# Designing a minibinder for an ArsR family transcriptional regulator

The target is an ArsR family transcriptional regulator: MASPAREFDTAGASSAPAGSLGRDEAETLARTLRAVADPTRLQVLSIISHSPDGEITVGDLAQHLGLRQPTVSHHLRIMVGDGLLARDQRGRNAWYSIVESRRADIADLIR

The starting binder, and first parent sequence, is: NRRLRELDRVNRKYVAEELQKHPEFKDFDVPAIAEQLMAVLMEIFKDIVEDTEDEDDEETDRYIALRGGIAAELAVRVYVKRLLRAMQ

Folding the sequences together gives this model.
């Protein structure tokens, strides 16, 4: 299968050592780590990933975590703001899922 | 700040040790890679320390260490997978 071996080499500096982390890649990694380096947020990702349709409400998340809804909503707001989760309002319930373009990266983090 | 220094020391060792476990990286400058990862992690460690209550007790120390360790483990995991994909 086609290798992504040259993704690191597309950073615009041909003199960069093999395996070095490009500036844009470093910034993306930092944003991701800031968002997920929290035990509750890792639990949120795990629960969503194992949900039947890959999505869940705040109330069900709170029940799984044993936390109050405002506490869970705080974490979800941060994760949506960082582009990890998508929020879909359906009537009076908001549903949360992992952003499709981030799903592979997040699957790697969980496993 | 003693907490920031401890996060730096412990996780720098962890990052270096984990990267060295990969013989696939024998042609890479692993120490330079570890320095790049630690530069990213140090900014996250500063945020963790600043966001946590400044209580001098073991529970607060354990919580800070836990978050820092999660960040370091994930940083290595993401970077190793990215490198291995690039080599394919």
């Amino acid at each position: 299968m086609a290798s992504p071996a040259r993704e690191f080499d597309t950073a615009g500096a041909s003199s960069a050592p093999a395996g070095s982390l490009g500036r844009d890649e470093a910034e993306t990694l930092a944003r991701t780590l800031r968002a997920v380096a929290d035990p509750t947020r890792l639990q949120v990702l795990s629960i969503i990933s194992h949900s039947p349709d890959g999505e869940i409400t705040v109330g069900d998340l709170a029940q799984h975590l044993g936390l109050r809804q405002p506490t869970v909503s705080h974490h979800l707001r941060i994760m949506v703001g960082d582009g990890l989760l998508a929020r879909d309002q359906r009537g009076r319930n908001a549903w949360y899922s992992i952003v499709e373009s981030r799903r592979a990266d997040i699957a790697d983090l969980i496993r | 700040n003693r907490r920031l220094r401890e996060l730096d020391r412990v996780n720098r060792k962890y990052v270096a040790e984990e990267l060295q476990k990969h013989p696939e990286f024998k042609d890479f400058d692993v120490p330079a890679i570890a320095e790049q990862l630690m530069a990213v992690l140090m900014e996250i460690f500063k945020d963790i320390v600043e966001d946590t209550e400044d209580e001098d007790d073991e529970e607060t120390d354990r919580y800070i260490a836990l978050r820092g360790g999660i960040a370091a483990e994930l940083a290595v995991r993401v970077y190793v997978k990215r490198l291995l994909r690039a080599m394919q």

All structures and outcomes here are computed predictions, and none has been tested in the laboratory.

## p.Ala71Ile

Problem: What happens when Ala71, in the binder's third helix, becomes isoleucine?

Solution: The p.Ala71Ile variant is predicted to bind worse and is set aside. Alanine only grazes target Leu33 and Ala37. Isoleucine presses against both, but neighbouring binder Ile70 loses contact with target Ala37, suggesting that the added bulk disturbs a close fit.

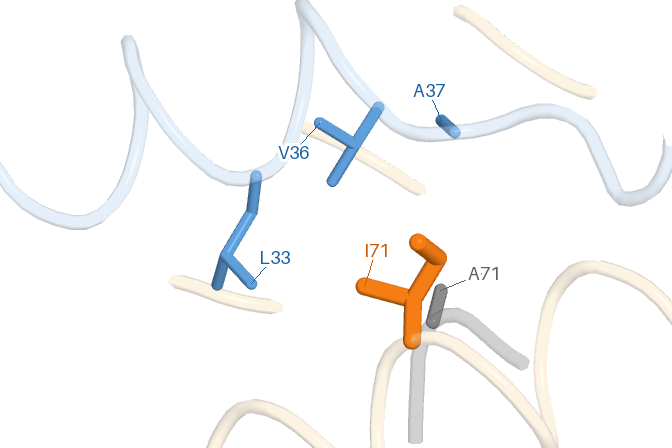
Binder p.Ala71Ile beside target Leu33, Val36 and Ala37, with the old side chain gray, the new one orange and target residues blue. Throughout, dashed lines are the polar contacts of just the one model drawn; the text counts only contacts that most of the models share.

## p.Ile44Val

Problem: How does valine compare with Ile44 in the binder's second helix?

Solution: Predicted affinity increases, and p.Ile44Val enters the parent sequence. Isoleucine rests against target Leu33, whereas valine meets Ala30 and Arg34 as well. Binder Asp47 also settles against target Arg34. Removing one carbon may let the helices sit closer while keeping the contact hydrophobic.

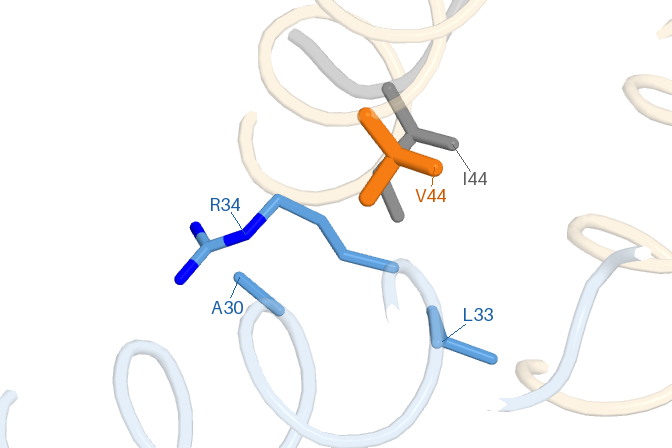
Binder p.Ile44Val with target Ala30, Leu33 and Arg34.

## p.Ala71Trp

Problem: What does tryptophan do at binder position 71?

Solution: With p.Ala71Trp, predicted affinity decreases sharply, so alanine stays. The model cannot place this variant reliably, leaving its contacts unknown. The double ring is probably too large for the space beside target Leu33 and Ala37.

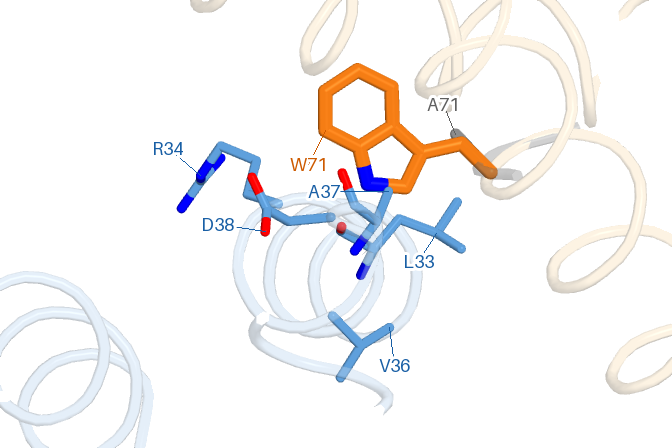
Binder p.Ala71Trp laid onto the parent's pose, near target Leu33, Val36 and Ala37.

## p.Ala71Tyr and p.Arg77Ala

Problem: What follows from pairing tyrosine at 71 with alanine at 77 in the binder's third helix?

Solution: By the model, the variant carrying p.Ala71Tyr and p.Arg77Ala is far less likely to bind, and it is dropped. No dependable arrangement emerges. Tyrosine may crowd target Leu33 and Ala37, while alanine cannot reproduce arginine's hydrogen bond to the backbone of target Leu109. The two effects cannot be separated here.

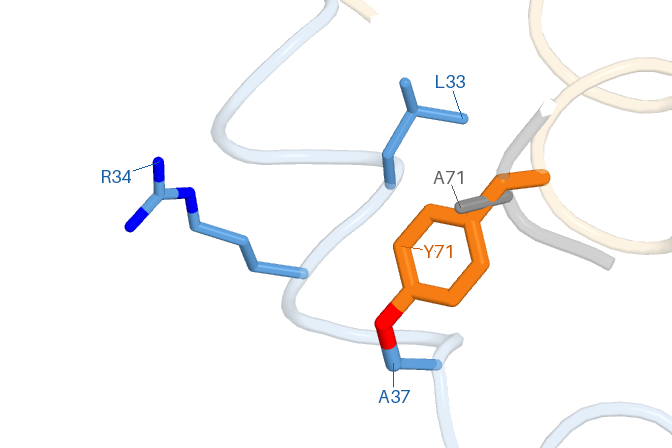
Binder p.Ala71Tyr with target Leu33, Arg34 and Ala37.

## p.Ala71Phe and p.Arg77His

Problem: How do phenylalanine and histidine fare at the same binder positions?

Solution: The combination of p.Ala71Phe and p.Arg77His is predicted to bind much worse, and neither is kept. Placement is again uncertain. Histidine may be too short to reach the backbone of target Leu109, but the feature shared with the previous two variants is an aromatic ring at binder position 71.

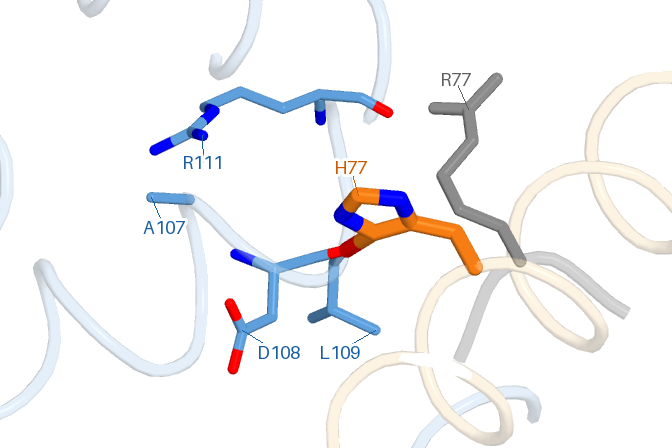
Binder p.Arg77His with target Ala107, Asp108, Leu109 and Arg111.

## p.Ile70Tyr

Problem: What if Ile70, in the binder's third helix, becomes tyrosine?

Solution: Predicted affinity decreases greatly with p.Ile70Tyr, so isoleucine remains. It lies against target Ala37, Pro39 and Leu42, while tyrosine retains only the latter two. Binder Val44 also loses target Ala30, which suggests that the long, flat side chain shifts the binder on this nonpolar patch.

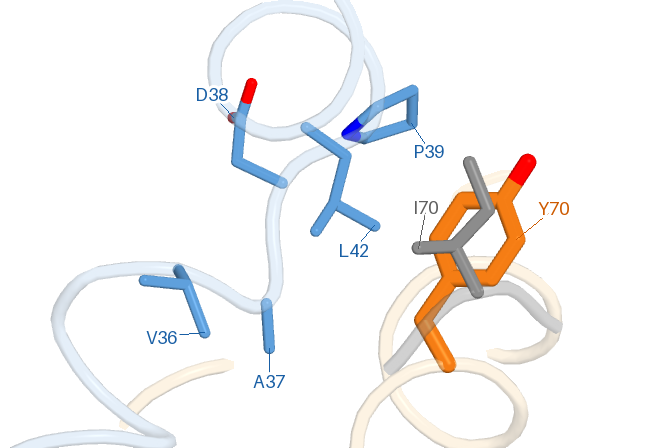
Binder p.Ile70Tyr with target Ala37, Pro39 and Leu42.

## p.Val44Trp

Problem: How does the binder respond to tryptophan at position 44?

Solution: The p.Val44Trp variant is predicted to bind far worse and is discarded. Tryptophan trades valine's contact with target Ala30 for Ala37 and hydrogen-bonds to the Leu33 backbone. Binder Leu74 gains target Val36 and Ala37, but binder Phe28 and Leu83 lose target Gly19, and binder Asp47 no longer rests against target Arg34. The ring may tilt the binder, making local contacts at the expense of the wider fit.

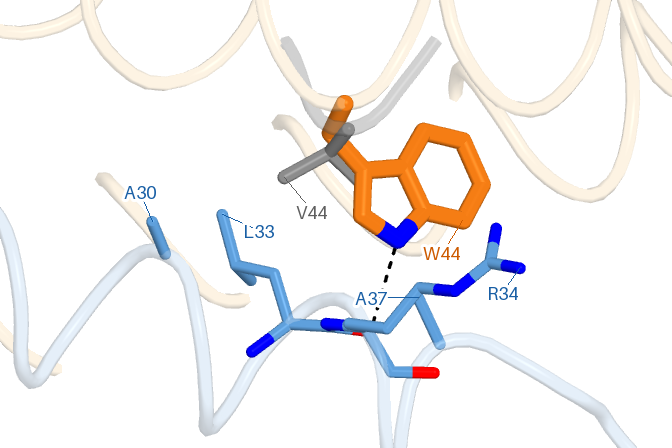
Binder p.Val44Trp with target Ala30, Leu33, Arg34 and Ala37.

## p.Asp47Ser

Problem: What is the effect of replacing Asp47 with serine in the binder's second helix?

Solution: The p.Asp47Ser variant is predicted to bind better and becomes the parent sequence. Aspartate forms a salt bridge with target Arg34; serine still touches that arginine without pairing charges. The contacts do not explain the gain, though a small neutral residue may cost less to remove from water.

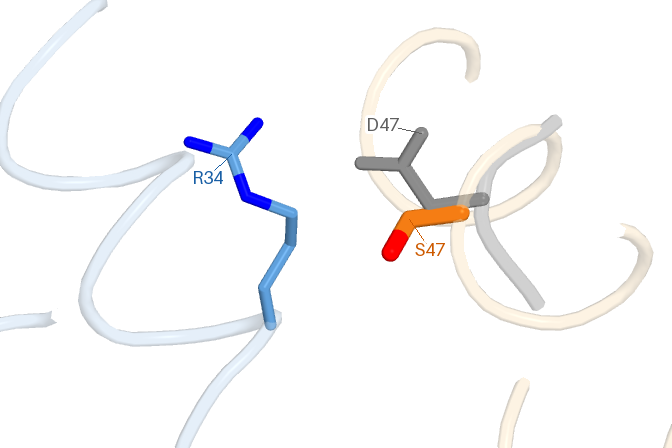
Binder p.Asp47Ser with target Arg34.

## p.Arg82Lys

Problem: What comes of exchanging Arg82 for lysine in the binder's third helix?

Solution: Predicted affinity is about unchanged by p.Arg82Lys, and arginine stays. Both residues touch target Leu21 and form a salt bridge with Glu25. Arginine's hydrogen bond to the target Ser20 backbone disappears, but binder Tyr79 gains one there, perhaps compensating.

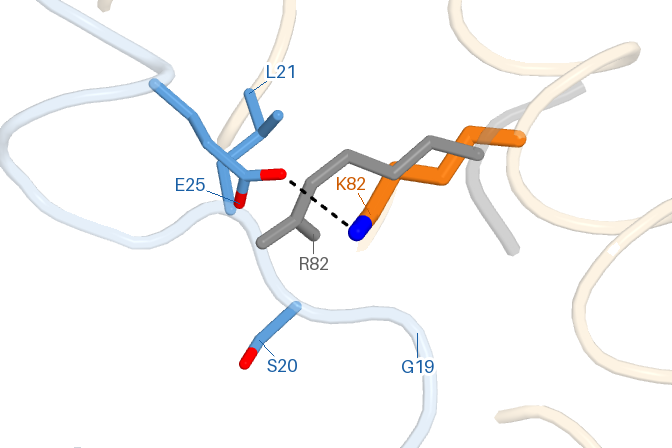
Binder p.Arg82Lys with target Gly19, Ser20, Leu21 and Glu25.

## p.Val40Trp and p.Val44Gln

Problem: What happens when the binder's second helix takes tryptophan at 40 and glutamine at 44?

Solution: Together, p.Val40Trp and p.Val44Gln make binding far less likely, by the model, so both valines remain. They cover a largely nonpolar stretch of target helix: Ala26, Leu29, Ala30, Leu33 and Arg34. The variant has no trustworthy modelled position. Bulk at 40, polarity at 44 or both could be responsible.

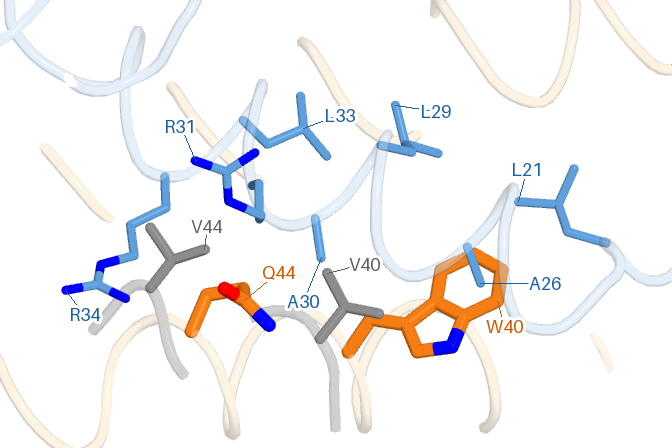
Binder p.Val40Trp and p.Val44Gln with target Ala26, Leu29, Ala30, Leu33 and Arg34.

## p.Asp51Glu and p.Leu83Arg

Problem: How does the binder fare with glutamate at 51 in its second helix and arginine at 83 in its third?

Solution: Predicted affinity increases with p.Asp51Glu and p.Leu83Arg, and both join the parent sequence. Asp51 has no consistent partner, whereas the longer glutamate forms a salt bridge with target Arg41. Leu83 simply touches target Gly19; arginine hydrogen-bonds to the backbone of Gly19 and Ser20 and pairs with target Glu25.

Elsewhere, binder Ile33, Leu37 and Lys81 gain packing against target Gly19, Leu21 and Asp108 respectively, while binder Arg82 loses target Ser20 and Leu21. Both new charge pairs plausibly help, but neither mutation is tested alone.

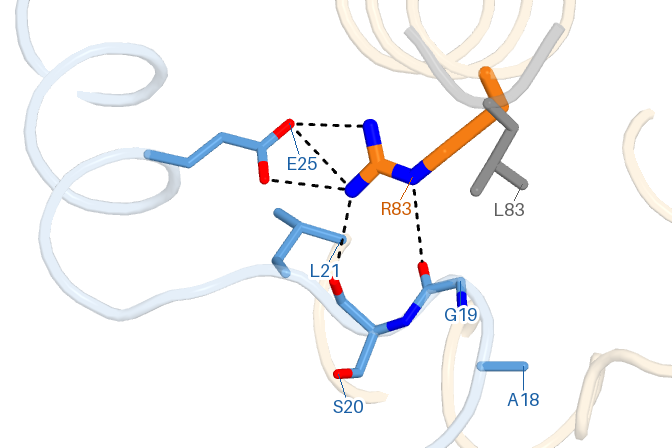
Binder p.Leu83Arg with target Gly19, Ser20 and Glu25.

## p.Phe28Leu

Problem: What does leucine do in place of Phe28, in a binder loop?

Solution: The p.Phe28Leu variant is predicted to bind about as well as the parent sequence, which keeps phenylalanine. Either side chain lies against target Ala18 and Gly19, so this contact seems not to require an aromatic ring.

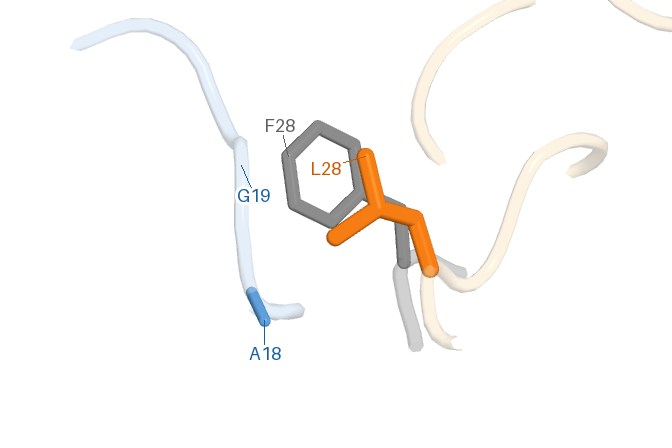
Binder p.Phe28Leu with target Ala18 and Gly19.

## p.Tyr63Trp and p.Arg67Met

Problem: What if the binder's third helix carries tryptophan at 63 and methionine at 67?

Solution: With p.Tyr63Trp and p.Arg67Met, predicted affinity decreases steeply, and the pair is rejected. Tyr63 hydrogen-bonds to target Asp38, while Arg67 forms a salt bridge with it and a hydrogen bond to the target Ala37 backbone. The replacements touch target Pro39 and Ala37 respectively but make none of those bonds, and binder Ile70 loses Ala37. Depriving the charged Asp38 of both partners is a likely cost.

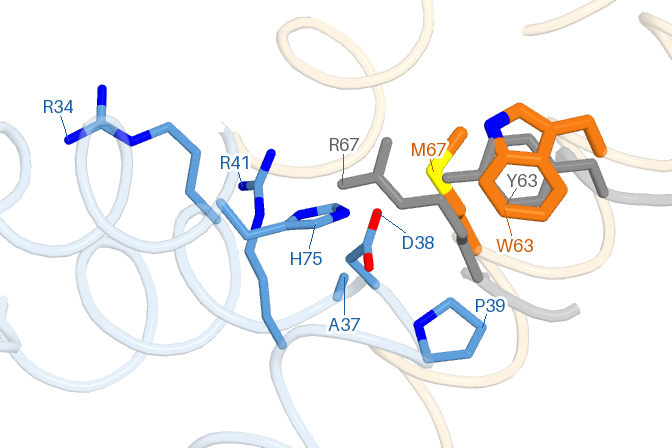
Binder p.Tyr63Trp and p.Arg67Met with target Ala37, Asp38, Pro39 and Arg41.

## p.Lys81Arg

Problem: How does arginine compare with Lys81 in the binder's third helix?

Solution: Predicted affinity hardly moves with p.Lys81Arg, so lysine is retained. Lysine rests against target Asp108 and hydrogen-bonds to its backbone and that of Arg111. Arginine keeps only the Asp108 bond and sits near the like charge of target Arg111. These details appear to matter little.

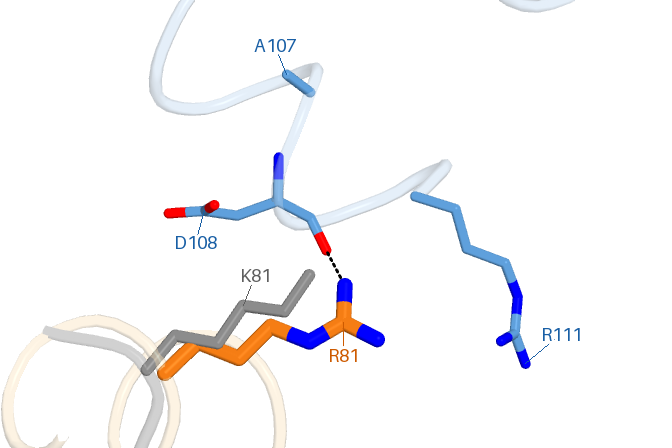
Binder p.Lys81Arg with target Ala107, Asp108 and Arg111.

## p.Leu37Tyr and p.Arg67Asn

Problem: What results from tyrosine at 37 in the binder's second helix and asparagine at 67 in its third?

Solution: The variant with p.Leu37Tyr and p.Arg67Asn is predicted to bind much worse and is not kept. Tyrosine preserves leucine's contact with target Leu21 and adds Leu29, but binder Tyr79 loses Leu21. Asparagine hydrogen-bonds to target Asp38 and the Ala37 backbone, yet lacks arginine's salt bridge. The lost charge, crowding near target Leu21 or both may explain the result.

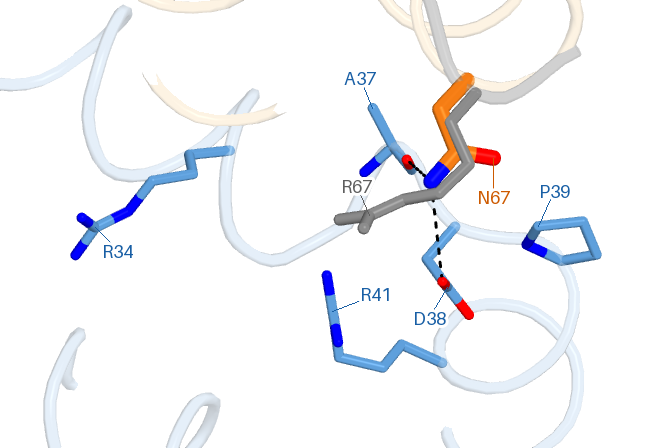
Binder p.Arg67Asn with target Ala37, Asp38 and Arg41.

## p.Leu41Phe and p.Ala71Gly

Problem: What do phenylalanine at 41 in the binder's second helix and glycine at 71 in its third do together?

Solution: By the model, p.Leu41Phe with p.Ala71Gly is less likely to bind, so the parent sequence stands. Leu41 brushes target Leu33, while phenylalanine finds no lasting contact. Glycine, like alanine, just skims target Leu33 and Ala37, and binder Arg67 gains packing against Ala37. These small shifts explain little; glycine may destabilize its helix, or phenylalanine may disturb the binder's own packing.

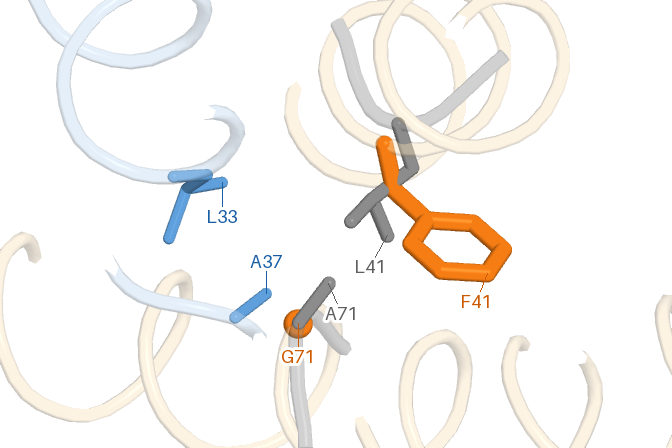
Binder p.Leu41Phe and p.Ala71Gly with target Leu33 and Ala37.

## What this target wants from a binder

The best design carries p.Ile44Val, p.Asp47Ser, p.Asp51Glu and p.Leu83Arg, and is predicted to bind far better than the start.

Its sequence is: NRRLRELDRVNRKYVAEELQKHPEFKDFDVPAIAEQLMAVLMEVFKSIVEETEDEDDEETDRYIALRGGIAAELAVRVYVKRRLRAMQ

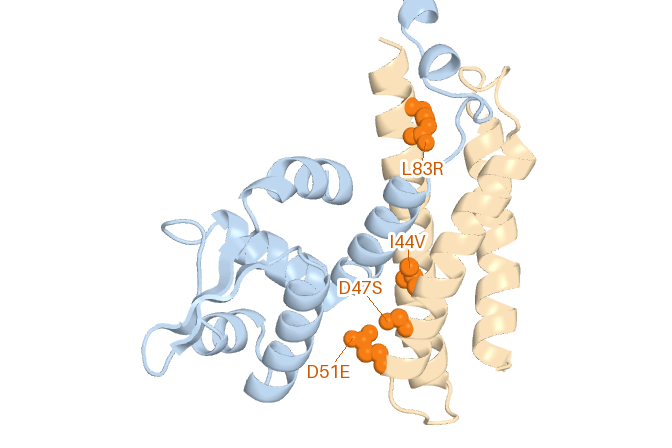
The final complex, with the target pale blue, the binder pale orange and side chains that differ from the start as orange spheres.

The predictions favor a compact hydrophobic centre. Binder Val40, Val44, Leu74 and Val78 cover the target surface around Leu29, Ala30, Leu33 and Leu109, while binder Ile70 meets target Ala37 and Pro39. Alanine fares best among the residues tried at binder position 71, and serine is preferred to aspartate at 47.

Around that centre, the favored design supplies polar partners: binder Tyr63 and Arg67 for target Asp38, binder Glu51 for target Arg41, and binder Arg82 and Arg83 for target Glu25. The binder tolerates leucine at 28, arginine at 81 and lysine at 82.

The predictions argue against large rings at binder positions 44, 70 and 71. Evidence from paired mutations only also cautions against enlarging 37, 40 or 41, or removing the positive charge at 67.